Biochemist: What are the starting sequences, and how does the binder sit?

Structural biologist: The target is a KTSC domain-containing protein from Verrucomicrobiota: MPRQPVQSTAIAKIGYSKHRHILEIEFVNGAVYRYLDVPPAIYRGLMSAGSKAQFYDFNVKGHYRSIPIRPLQKQQVPAKNHSD

The binder is an antibody Fv: VH: EVQLQQSGPELVQPGASVKISCKTSGYTLTSYSMHWVKQSHGKSLEWIGGIWTYNGKASYKQSFKDKATLTVDKSSSTAYMELNSLTSEDSAVYYCATSSMPYWGQGTLVTVSA VL: DILLTQSPAILSVSPGERVSFSCRASQSVEDELHWFQQRINGSPRLLIEYASVLASGIPSRFSGSGSGTDFTLTINSVESEDIADYYCQQSYSDPYTFGSGTKLEIK

The two are predicted to dock like this:
Amino acid sequence: MPRQPVQSTAIAKIGYSKHRHILEIEFVNGAVYRYLDVPPAIYRGLMSAGSKAQFYDFNVKGHYRSIPIRPLQKQQVPAKNHSD
Amino acid sequence: EVQLQQSGPELVQPGASVKISCKTSGYTLTSYSMHWVKQSHGKSLEWIGGIWTYNGKASYKQSFKDKATLTVDKSSSTAYMELNSLTSEDSAVYYCATSSMPYWGQGTLVTVSA
Amino acid sequence: DILLTQSPAILSVSPGERVSFSCRASQSVEDELHWFQQRINGSPRLLIEYASVLASGIPSRFSGSGSGTDFTLTINSVESEDIADYYCQQSYSDPYTFGSGTKLEIK
């Protein structure tokens, strides 16, 4: 699934399949998670949000089934507090 | 814990209709799509269709478009599949399952008497 | 419709052996290929999703690999509780389709 870069301290890239309702998020630490059954309105809200990290935490994280497509692989990039 | 509890077995006459329920608990109904799967005796699994529970829109395998109707009742956290104009070819176990199918109902046996 | 071809229809192995199940798609399904176990009189049980992601609660002796059209489910060391039918399923394209299954038997 293609992912496009975004401006965020925590999120590097976002992809969405409208037909499959699949949201895919690549984090700055290199992890990739796939979220299932995500309504298009949630994707549009995420893409238009002033803080994508906050939107993700409030509206995506824990609300939709997530699949760890690529677990953490960039151990040399420290996990910093990336509050948006 | 996530649970999908299906309605009990059905013995019906040809030409009748049946409505199978799938009551959900342990998760937010609108966070997962619901899918329905047919398994005839000794045969593989066949996808019937799925429904996005947040808006009630369903998609169907073409062979089931005139056979099955999928609905959701958000107030009772229950998904339904109605099968119409039953024939012996519809005798099977029918399952409900959540998106990507980690959770399955126990199955509902439908027997259409010849 | 995407046809999933599973081979062989029956695998007969001894306890402790490594076994592999094959699933071939008639066209690319990318990574949207999933594996299920079904024991006699049971509901299907998700083992592997998205080609290689182990489902919650599934023993680590199960693994999956492949992408595109060629997929493999592997049991590293077969146990007697693994006697079941195994199905692959694709969710890339409507309608979702299942393979015809491979039965695992103990010699």
């Amino acid at each position: 699934m293609p992912r496009q870069p975004v401006q965020s301290t925590a999120i590097a890239k976002i992809g969405y399949s409208k037909h499959r309702h699949i949201l895919e998020i690549e984090f700055v630490n290199g992890a990739v998670y796939r979220y299932l059954d995500v309504p298009p309105a949630i994707y549009r809200g995420l893409m238009s949000a002033g803080s994508k990290a906050q939107f993700y935490d409030f509206n995506v994280k824990g609300h939709y089934r997530s699949i760890p497509i690529r677990p953490l692989q960039k151990q040399q990039v420290p996990a910093k507090n990336h509050s948006d | 814990e996530v649970q999908l509890q299906q309605s009990g077995p059905e013995l019906v006459q040809p030409g009748a209709s049946v409505k199978i329920s799938c009551k959900t608990s342990g998760y937010t109904l609108t966070s997962y799509s619901m899918h329905w799967v047919k398994q005839s005796h000794g045969k593989s699994l066949e996808w019937i269709g799925g429904i996005w529970t947040y808006n009630g829109k369903a998609s169907y395998k073409q062979s089931f478009k005139d056979k099955a109707t999928l609905t959701v009742d958000k107030s009772s956290s229950t998904a339904y599949m109605e099968l119409n104009s039953l024939t012996s070819e519809d005798s099977a176990v029918y399952y409900c399952a959540t998106s990507s199918m980690p959770y399955w109902g126990q199955g509902t046996l439908v027997t259409v008497s010849a | 419709d995407i046809l999933l071809t599973q081979s062989p229809a029956i695998l007969s192995v001894s306890p402790g052996e490594r076994v592999s199940f094959s699933c071939r798609a008639s066209q690319s399904v990318e990574d949207e290929l999933h594996w299920f176990q079904q024991r006699i009189n049971g509901s299907p049980r998700l083992l592997i999703e998205y080609a290689s992601v182990l489902a919650s609660g599934i023993p680590s002796r199960f693994s999956g690999s492949g992408s595109g059209t060629d997929f493999t489910l592997t049991i590293n060391s077969v146990e007697s509780e693994d006697i079941a039918d195994y199905y692959c399923q694709q969710s890339y394209s409507d309608p979702y389709t299942f393979g015809s299954g491979t039965k695992l038997e103990i010699k």

All structures and binding outcomes here are predictions from modeled complexes, not measurements. Numbering runs sequentially along each chain. H: and L: mark the binder's heavy and light chains, and residues without a prefix belong to the target.

The heavy chain hydrogen-bonds to the target's loop residues D37 and H63 and covers H21 and P39. On the light chain, L:Y50 and L:V53 lie against strand residues including L36 and I67, while L:D31 and L:E49 form salt bridges with R34 and R65. This design is our initial template.

Biochemist: How do S to L at position H:31, S to N at H:33 and S to E at H:100 affect binding strength?

Structural biologist: Predicted binding strength falls sharply. In the template, H:S31 hydrogen-bonds to the H63 backbone, H:S33 bonds to D37, and H:S100 only grazes L36 and R65. Larger side chains may not fit here, but the mutant has no reliable pose to show which is responsible.

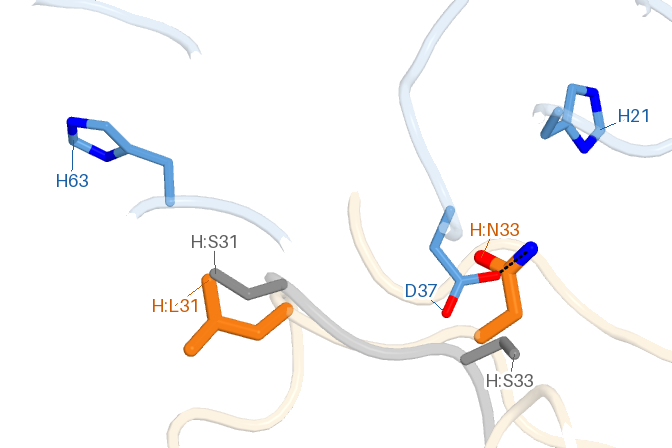
S to L at H:31 and S to N at H:33 near H21, D37 and H63, with old side chains gray, new ones orange and target residues blue. Here and below, any dashes link polar atoms that lie close in one sampled model; the text goes by what most predictions agree on, which may be fewer bonds.

Biochemist: With S to T at H:31, E to T at L:49 and Y to R at L:50, how does the mutant compare with the template?

Structural biologist: It is predicted to bind far worse, and its placement is uncertain. Threonine cannot replace the salt bridge from L:E49 to R65, and arginine brings positive charge to where L:Y50 meets R34, L36, I67 and I69. Either could plausibly hurt.

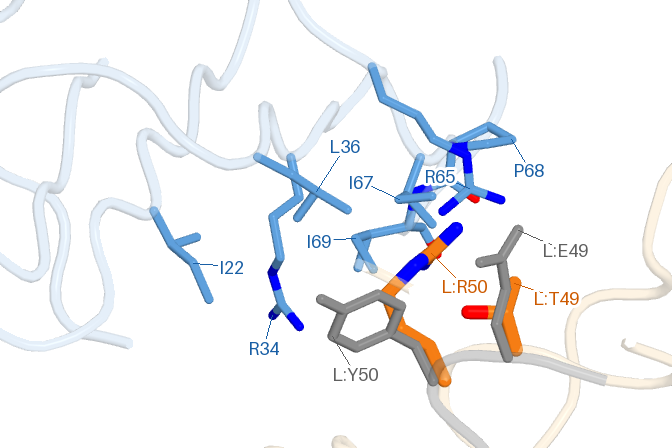
Y to R at L:50 and E to T at L:49, overlaid on the template's pose near R34, L36, R65 and I67.

Biochemist: What does Y to V at position H:32 do to the complex?

Structural biologist: It strengthens the modeled complex, and this mutant becomes the template. The tyrosine rested against R65, whereas valine just brushes D37. H:S31 loses its bond to H63, but H:L29 now packs against H63, Y64 and R65. Removing the ring seems to let CDR-H1 settle differently against that target loop.

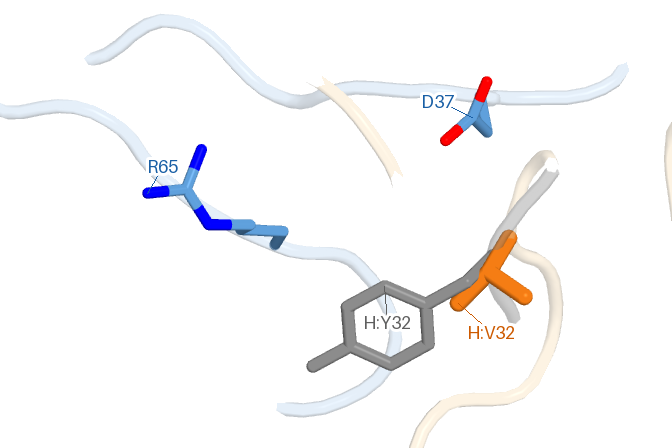
Y to V at H:32, with D37 and R65.

Biochemist: What is the impact of Y to D at H:54, E to D at L:49 and Y to S at L:92?

Structural biologist: Expected binding strength drops a long way. H:Y54 hydrogen-bonded to H21 and covered H21 and P39, while aspartate hardly reaches P39. Serine at L:92 gives up most of the packing on R20, and H:T30 loses its packing on Y64. L:D49 keeps the R65 salt bridge, so the lost aromatic surfaces are the likelier cause.

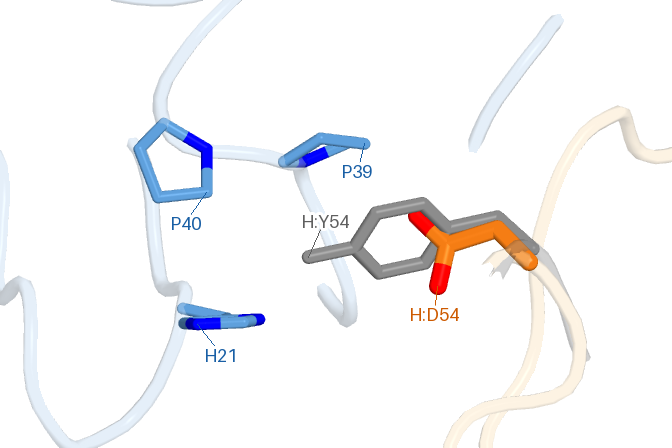
Y to D at H:54, with H21, P39 and P40.

Biochemist: How does the binder compare after W to Y at H:52, E to D at L:32 and S to M at L:91?

Structural biologist: It is predicted to bind better, and all three pass into the template. H:Y52 still lies against H21 and D37, but hydrogen-bonds to H21 where the tryptophan bonded to D37. L:D32 keeps the salt bridge to R20, and L:E30 adds its own. L:M91, like the serine, hardly meets R20. The new polar pairings may help, though no substitution can be credited alone.

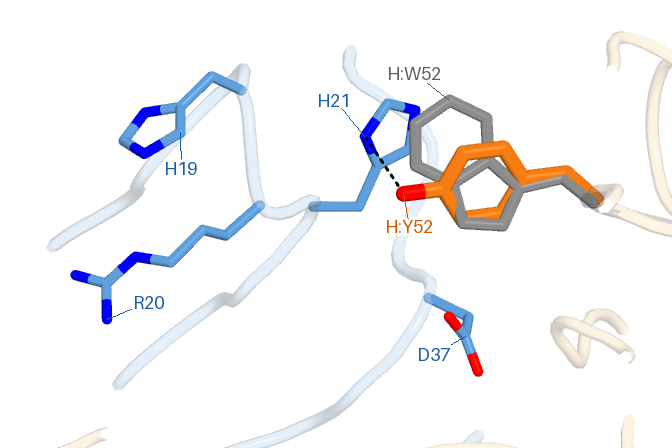
W to Y at H:52, with H19, R20, H21 and D37.

Biochemist: What happens to the complex with S to V at H:31, E to F at L:49 and Y to W at L:50?

Structural biologist: The prediction is a much weaker complex, with no dependable pose. H:S31 now hydrogen-bonds to the D37 backbone, which a valine side chain cannot do. Phenylalanine removes the charge facing R65, and tryptophan may crowd the L:50 site. Added hydrophobic bulk seems a poor trade for those polar contacts.

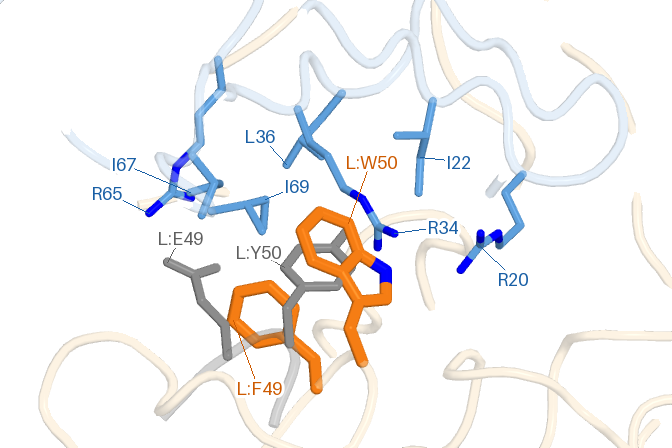
Y to W at L:50 and E to F at L:49, with R34, L36, R65, I67 and I69.

Biochemist: How do L to I at H:29, P to L at H:102 and E to D at L:49 affect binding strength?

Structural biologist: Computed binding strength decreases greatly. All three original residues contact R65, so modest changes in shape and reach may add up there. But no trustworthy pose emerges, and aspartate at L:49 could bridge to R65 earlier, so the cause stays open.

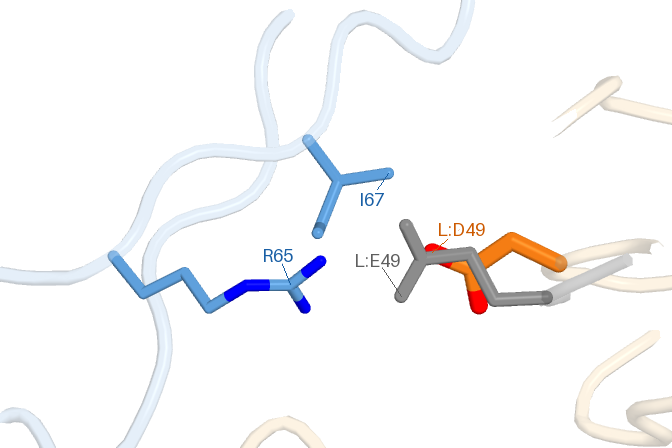
E to D at L:49, overlaid on the template's pose beside R65 and I67.

Biochemist: How does Y to F at position L:50 compare with the template?

Structural biologist: It is expected to bind comparably, so the template stays. Phenylalanine keeps the packing against R34, L36, I67 and I69 and also reaches I22. The hydroxyl appears dispensable on this largely hydrophobic patch.

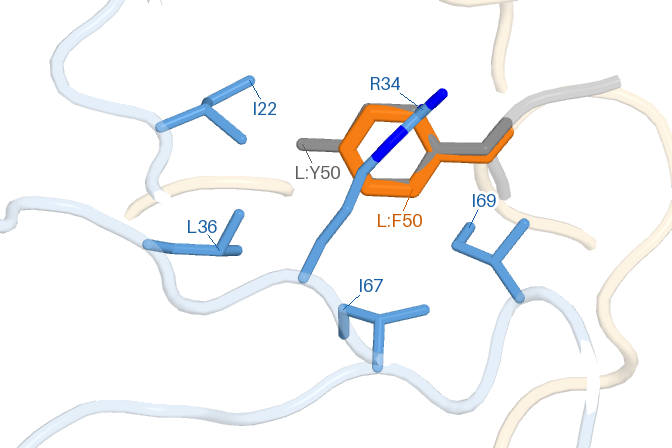
Y to F at L:50, with I22, R34, L36, I67 and I69.

Biochemist: What do Y to H at H:52 and P to F at H:102 do to the complex?

Structural biologist: Nothing notable in the prediction, and neither is kept. Histidine still lies against H21 but loses the hydrogen bond to it and the packing on D37. Phenylalanine meets R65 as proline did. H:S99 trades its bond to D37 for a backbone bond to R65, and H:S100 loses its bond to R65. These hydrogen bonds seem to have some slack.

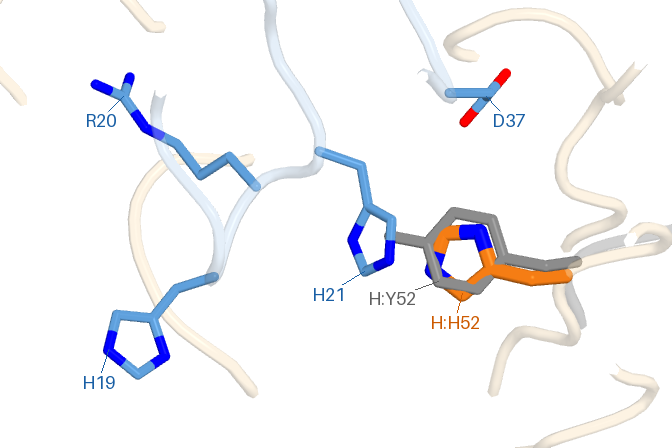
Y to H at H:52, with H19, R20, H21 and D37.

Biochemist: What is the impact of S to Y at H:33 and E to V at L:49?

Structural biologist: Predicted binding strength is much lower, and the mutant cannot be placed with confidence. H:S33 holds D37 through both backbone and side chain, probably leaving little room for a ring. Valine also removes the salt bridge to R65, so the two effects cannot be separated.

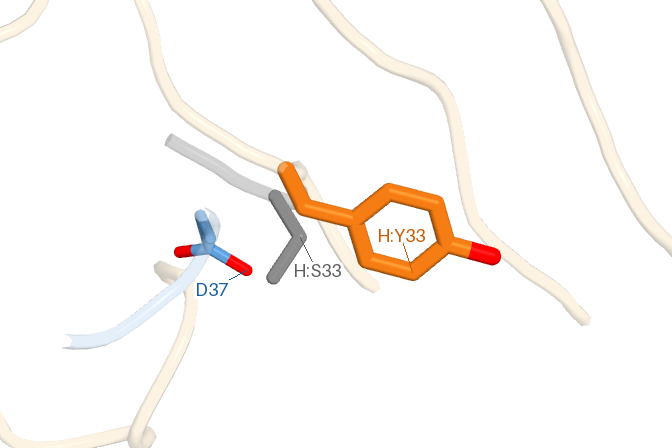
S to Y at H:33, overlaid on the template's pose beside D37.

Biochemist: How does the binder compare after Y to V at position L:50?

Structural biologist: It binds worse in the model. Valine reaches I67 and I69 but loses R34 and L36, and new packing of L:V53 on P68 does not make up for it. Since phenylalanine was tolerated, the site seems to need a ring's breadth as well as hydrophobicity.

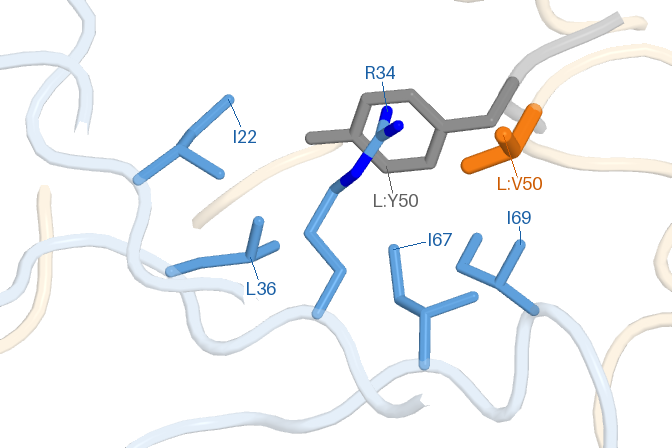
Y to V at L:50, with I22, R34, L36, I67 and I69.

Biochemist: What do Y to W at H:27 and L to R at H:29 do to the complex?

Structural biologist: Its predicted strength hardly changes, so we keep the template. Neither ring at H:27 makes lasting contact with the target. Arginine gives up the leucine's packing on H63, Y64 and R65, and L:E49 loses its packing on I67. The contacts don't explain why this costs so little, but they caution against calling H:L29 essential.

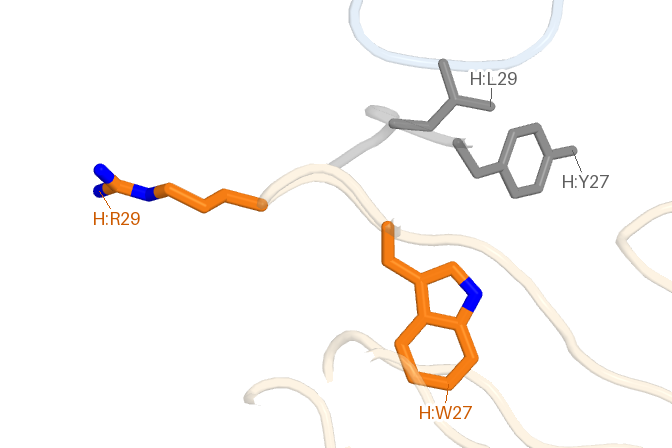
L to R at H:29 and Y to W at H:27, with the template overlaid on the mutant's pose and no target residue close enough to draw.

Biochemist: How do P to G at H:102 and Y to F at L:50 affect binding strength?

Structural biologist: Computed binding strength increases, and this mutant becomes the template. Glycine keeps little of the proline's contact with R65, and H:S100 loses its bond there. However, L:F50 adds I22, L:V53 gains P68 and I69, and H:S31 gains P39. The phenylalanine alone made little difference, which points to the glycine or the combination. A more flexible CDR-H3 may let both chains seat more closely.

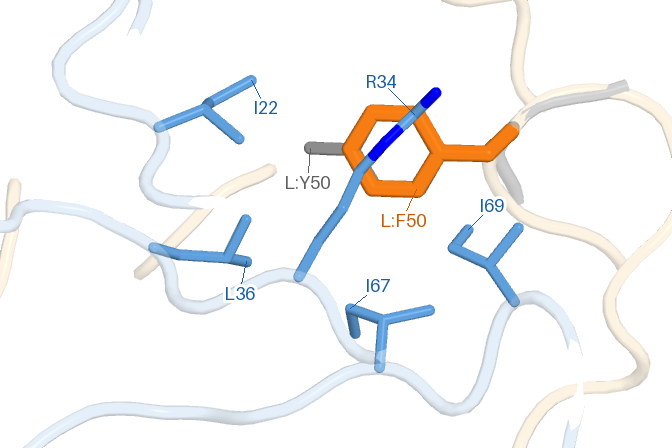
Y to F at L:50, with I22, R34, L36, I67 and I69.

Biochemist: How does D to L at position L:32 compare with the template?

Structural biologist: Predicted binding is about the same, and the aspartate stays. Leucine only skims R20 and I22. Both L:32 and L:E30 lose their salt bridges to R20, while the L:Y92 backbone gains a hydrogen bond to it. Charge pairing with R20 therefore looks replaceable.

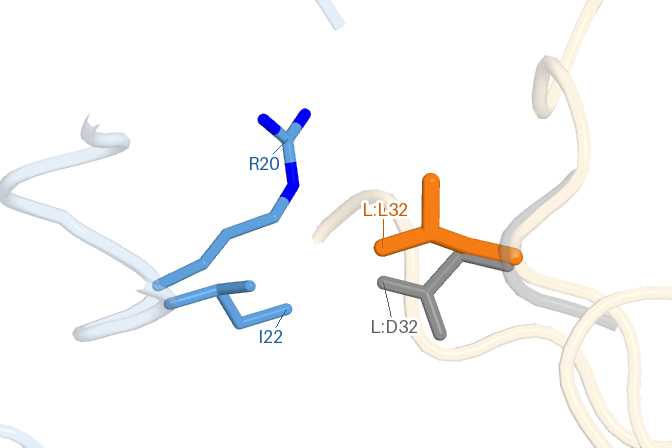
D to L at L:32, with R20 and I22.

Biochemist: What does V to L at position L:53 do to the complex?

Structural biologist: It weakens the modeled complex. Valine sits snugly against I67, P68 and I69, whereas leucine makes only glancing contact, and L:F50 loses I69 too. The longer side chain probably fits this strand poorly and disturbs the nearby ring.

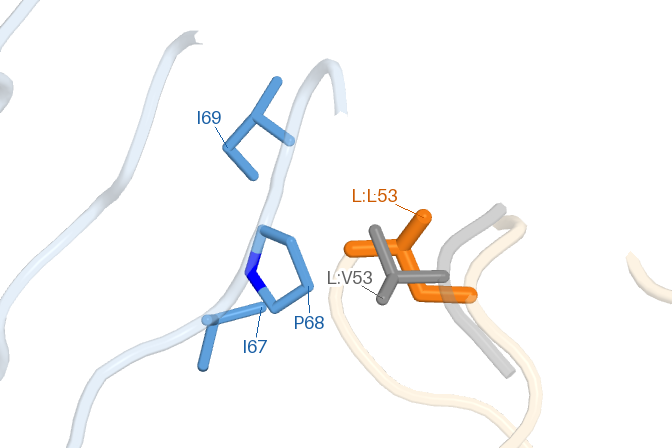
V to L at L:53, with I67, P68 and I69.

Biochemist: What is the impact of S to N at H:33 and S to W at H:99?

Structural biologist: Expected binding strength decreases. The backbone bonds from H:33 to D37 and from H:99 to R65 survive, but both side-chain bonds to D37 disappear. H:S31 also loses its packing on Y64, and L:V53 comes away from P68 and I69. Small hydroxyl residues seem to suit this aspartate, bonding to it without crowding the interface.

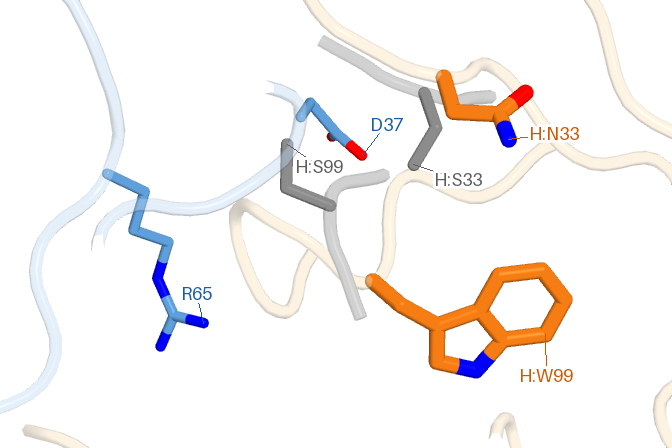
S to W at H:99 and S to N at H:33, with D37 and R65.

Biochemist: How does the binder compare after Y to K at position L:92?

Structural biologist: It is predicted to bind comparably, and the template stands. The tyrosine's packing on R20 gives way to a backbone hydrogen bond to H19. H:S100 and L:M91 pick up R20, while L:E30 loses its salt bridge and H:S99 its bond to D37. The gains and losses apparently balance.

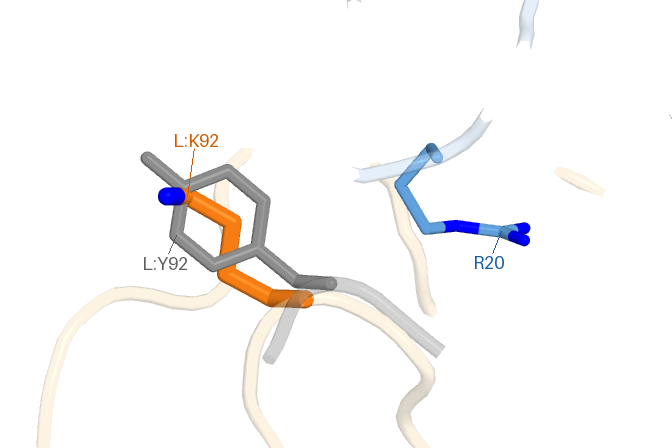
Y to K at L:92, with R20.

Biochemist: Which design is best overall?

Structural biologist: The current template, which is predicted to bind far better than the start and has a confidently modeled interface. It carries Y to V at H:32, W to Y at H:52, P to G at H:102, E to D at L:32, Y to F at L:50 and S to M at L:91.

Its sequence is: VH: EVQLQQSGPELVQPGASVKISCKTSGYTLTSVSMHWVKQSHGKSLEWIGGIYTYNGKASYKQSFKDKATLTVDKSSSTAYMELNSLTSEDSAVYYCATSSMGYWGQGTLVTVSA VL: DILLTQSPAILSVSPGERVSFSCRASQSVEDDLHWFQQRINGSPRLLIEFASVLASGIPSRFSGSGSGTDFTLTINSVESEDIADYYCQQMYSDPYTFGSGTKLEIK

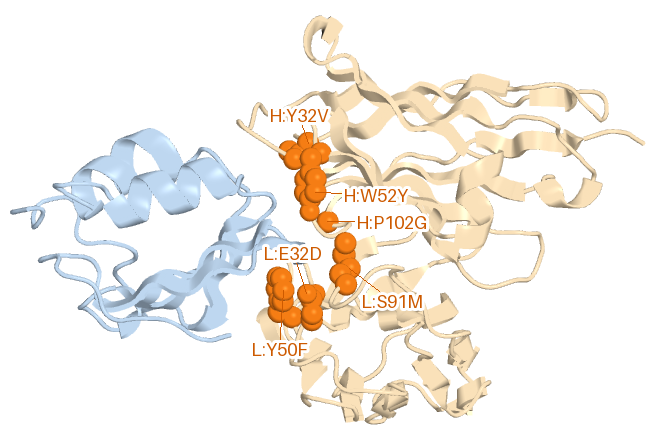
The final complex, with the target pale blue, the binder pale orange and side chains that differ from the start as orange spheres.

Biochemist: So what does this target want from a binder?

Structural biologist: The predictions favor an aromatic ring at L:50 across I22, R34, L36, I67 and I69, with a compact valine at L:53 against I67, P68 and I69. They favor serines at H:31, H:33 and H:99 around D37, and rings at H:52 and H:54 against H21. Acidic L:D31 and L:E49 pair with R34 and R65. Every mutant altering L:E49 fares much worse, though each has other substitutions too. Smaller residues at H:32 and probably H:102 seem to help the surrounding interface settle, while H:29 and the contacts around R20 are more forgiving.

The models argue against shrinking L:50 to valine or lengthening L:53 to leucine. With less certainty, because the substitutions come in groups, they also discourage bulk around D37, losing the ring at H:54 and removing the negative charge facing R65.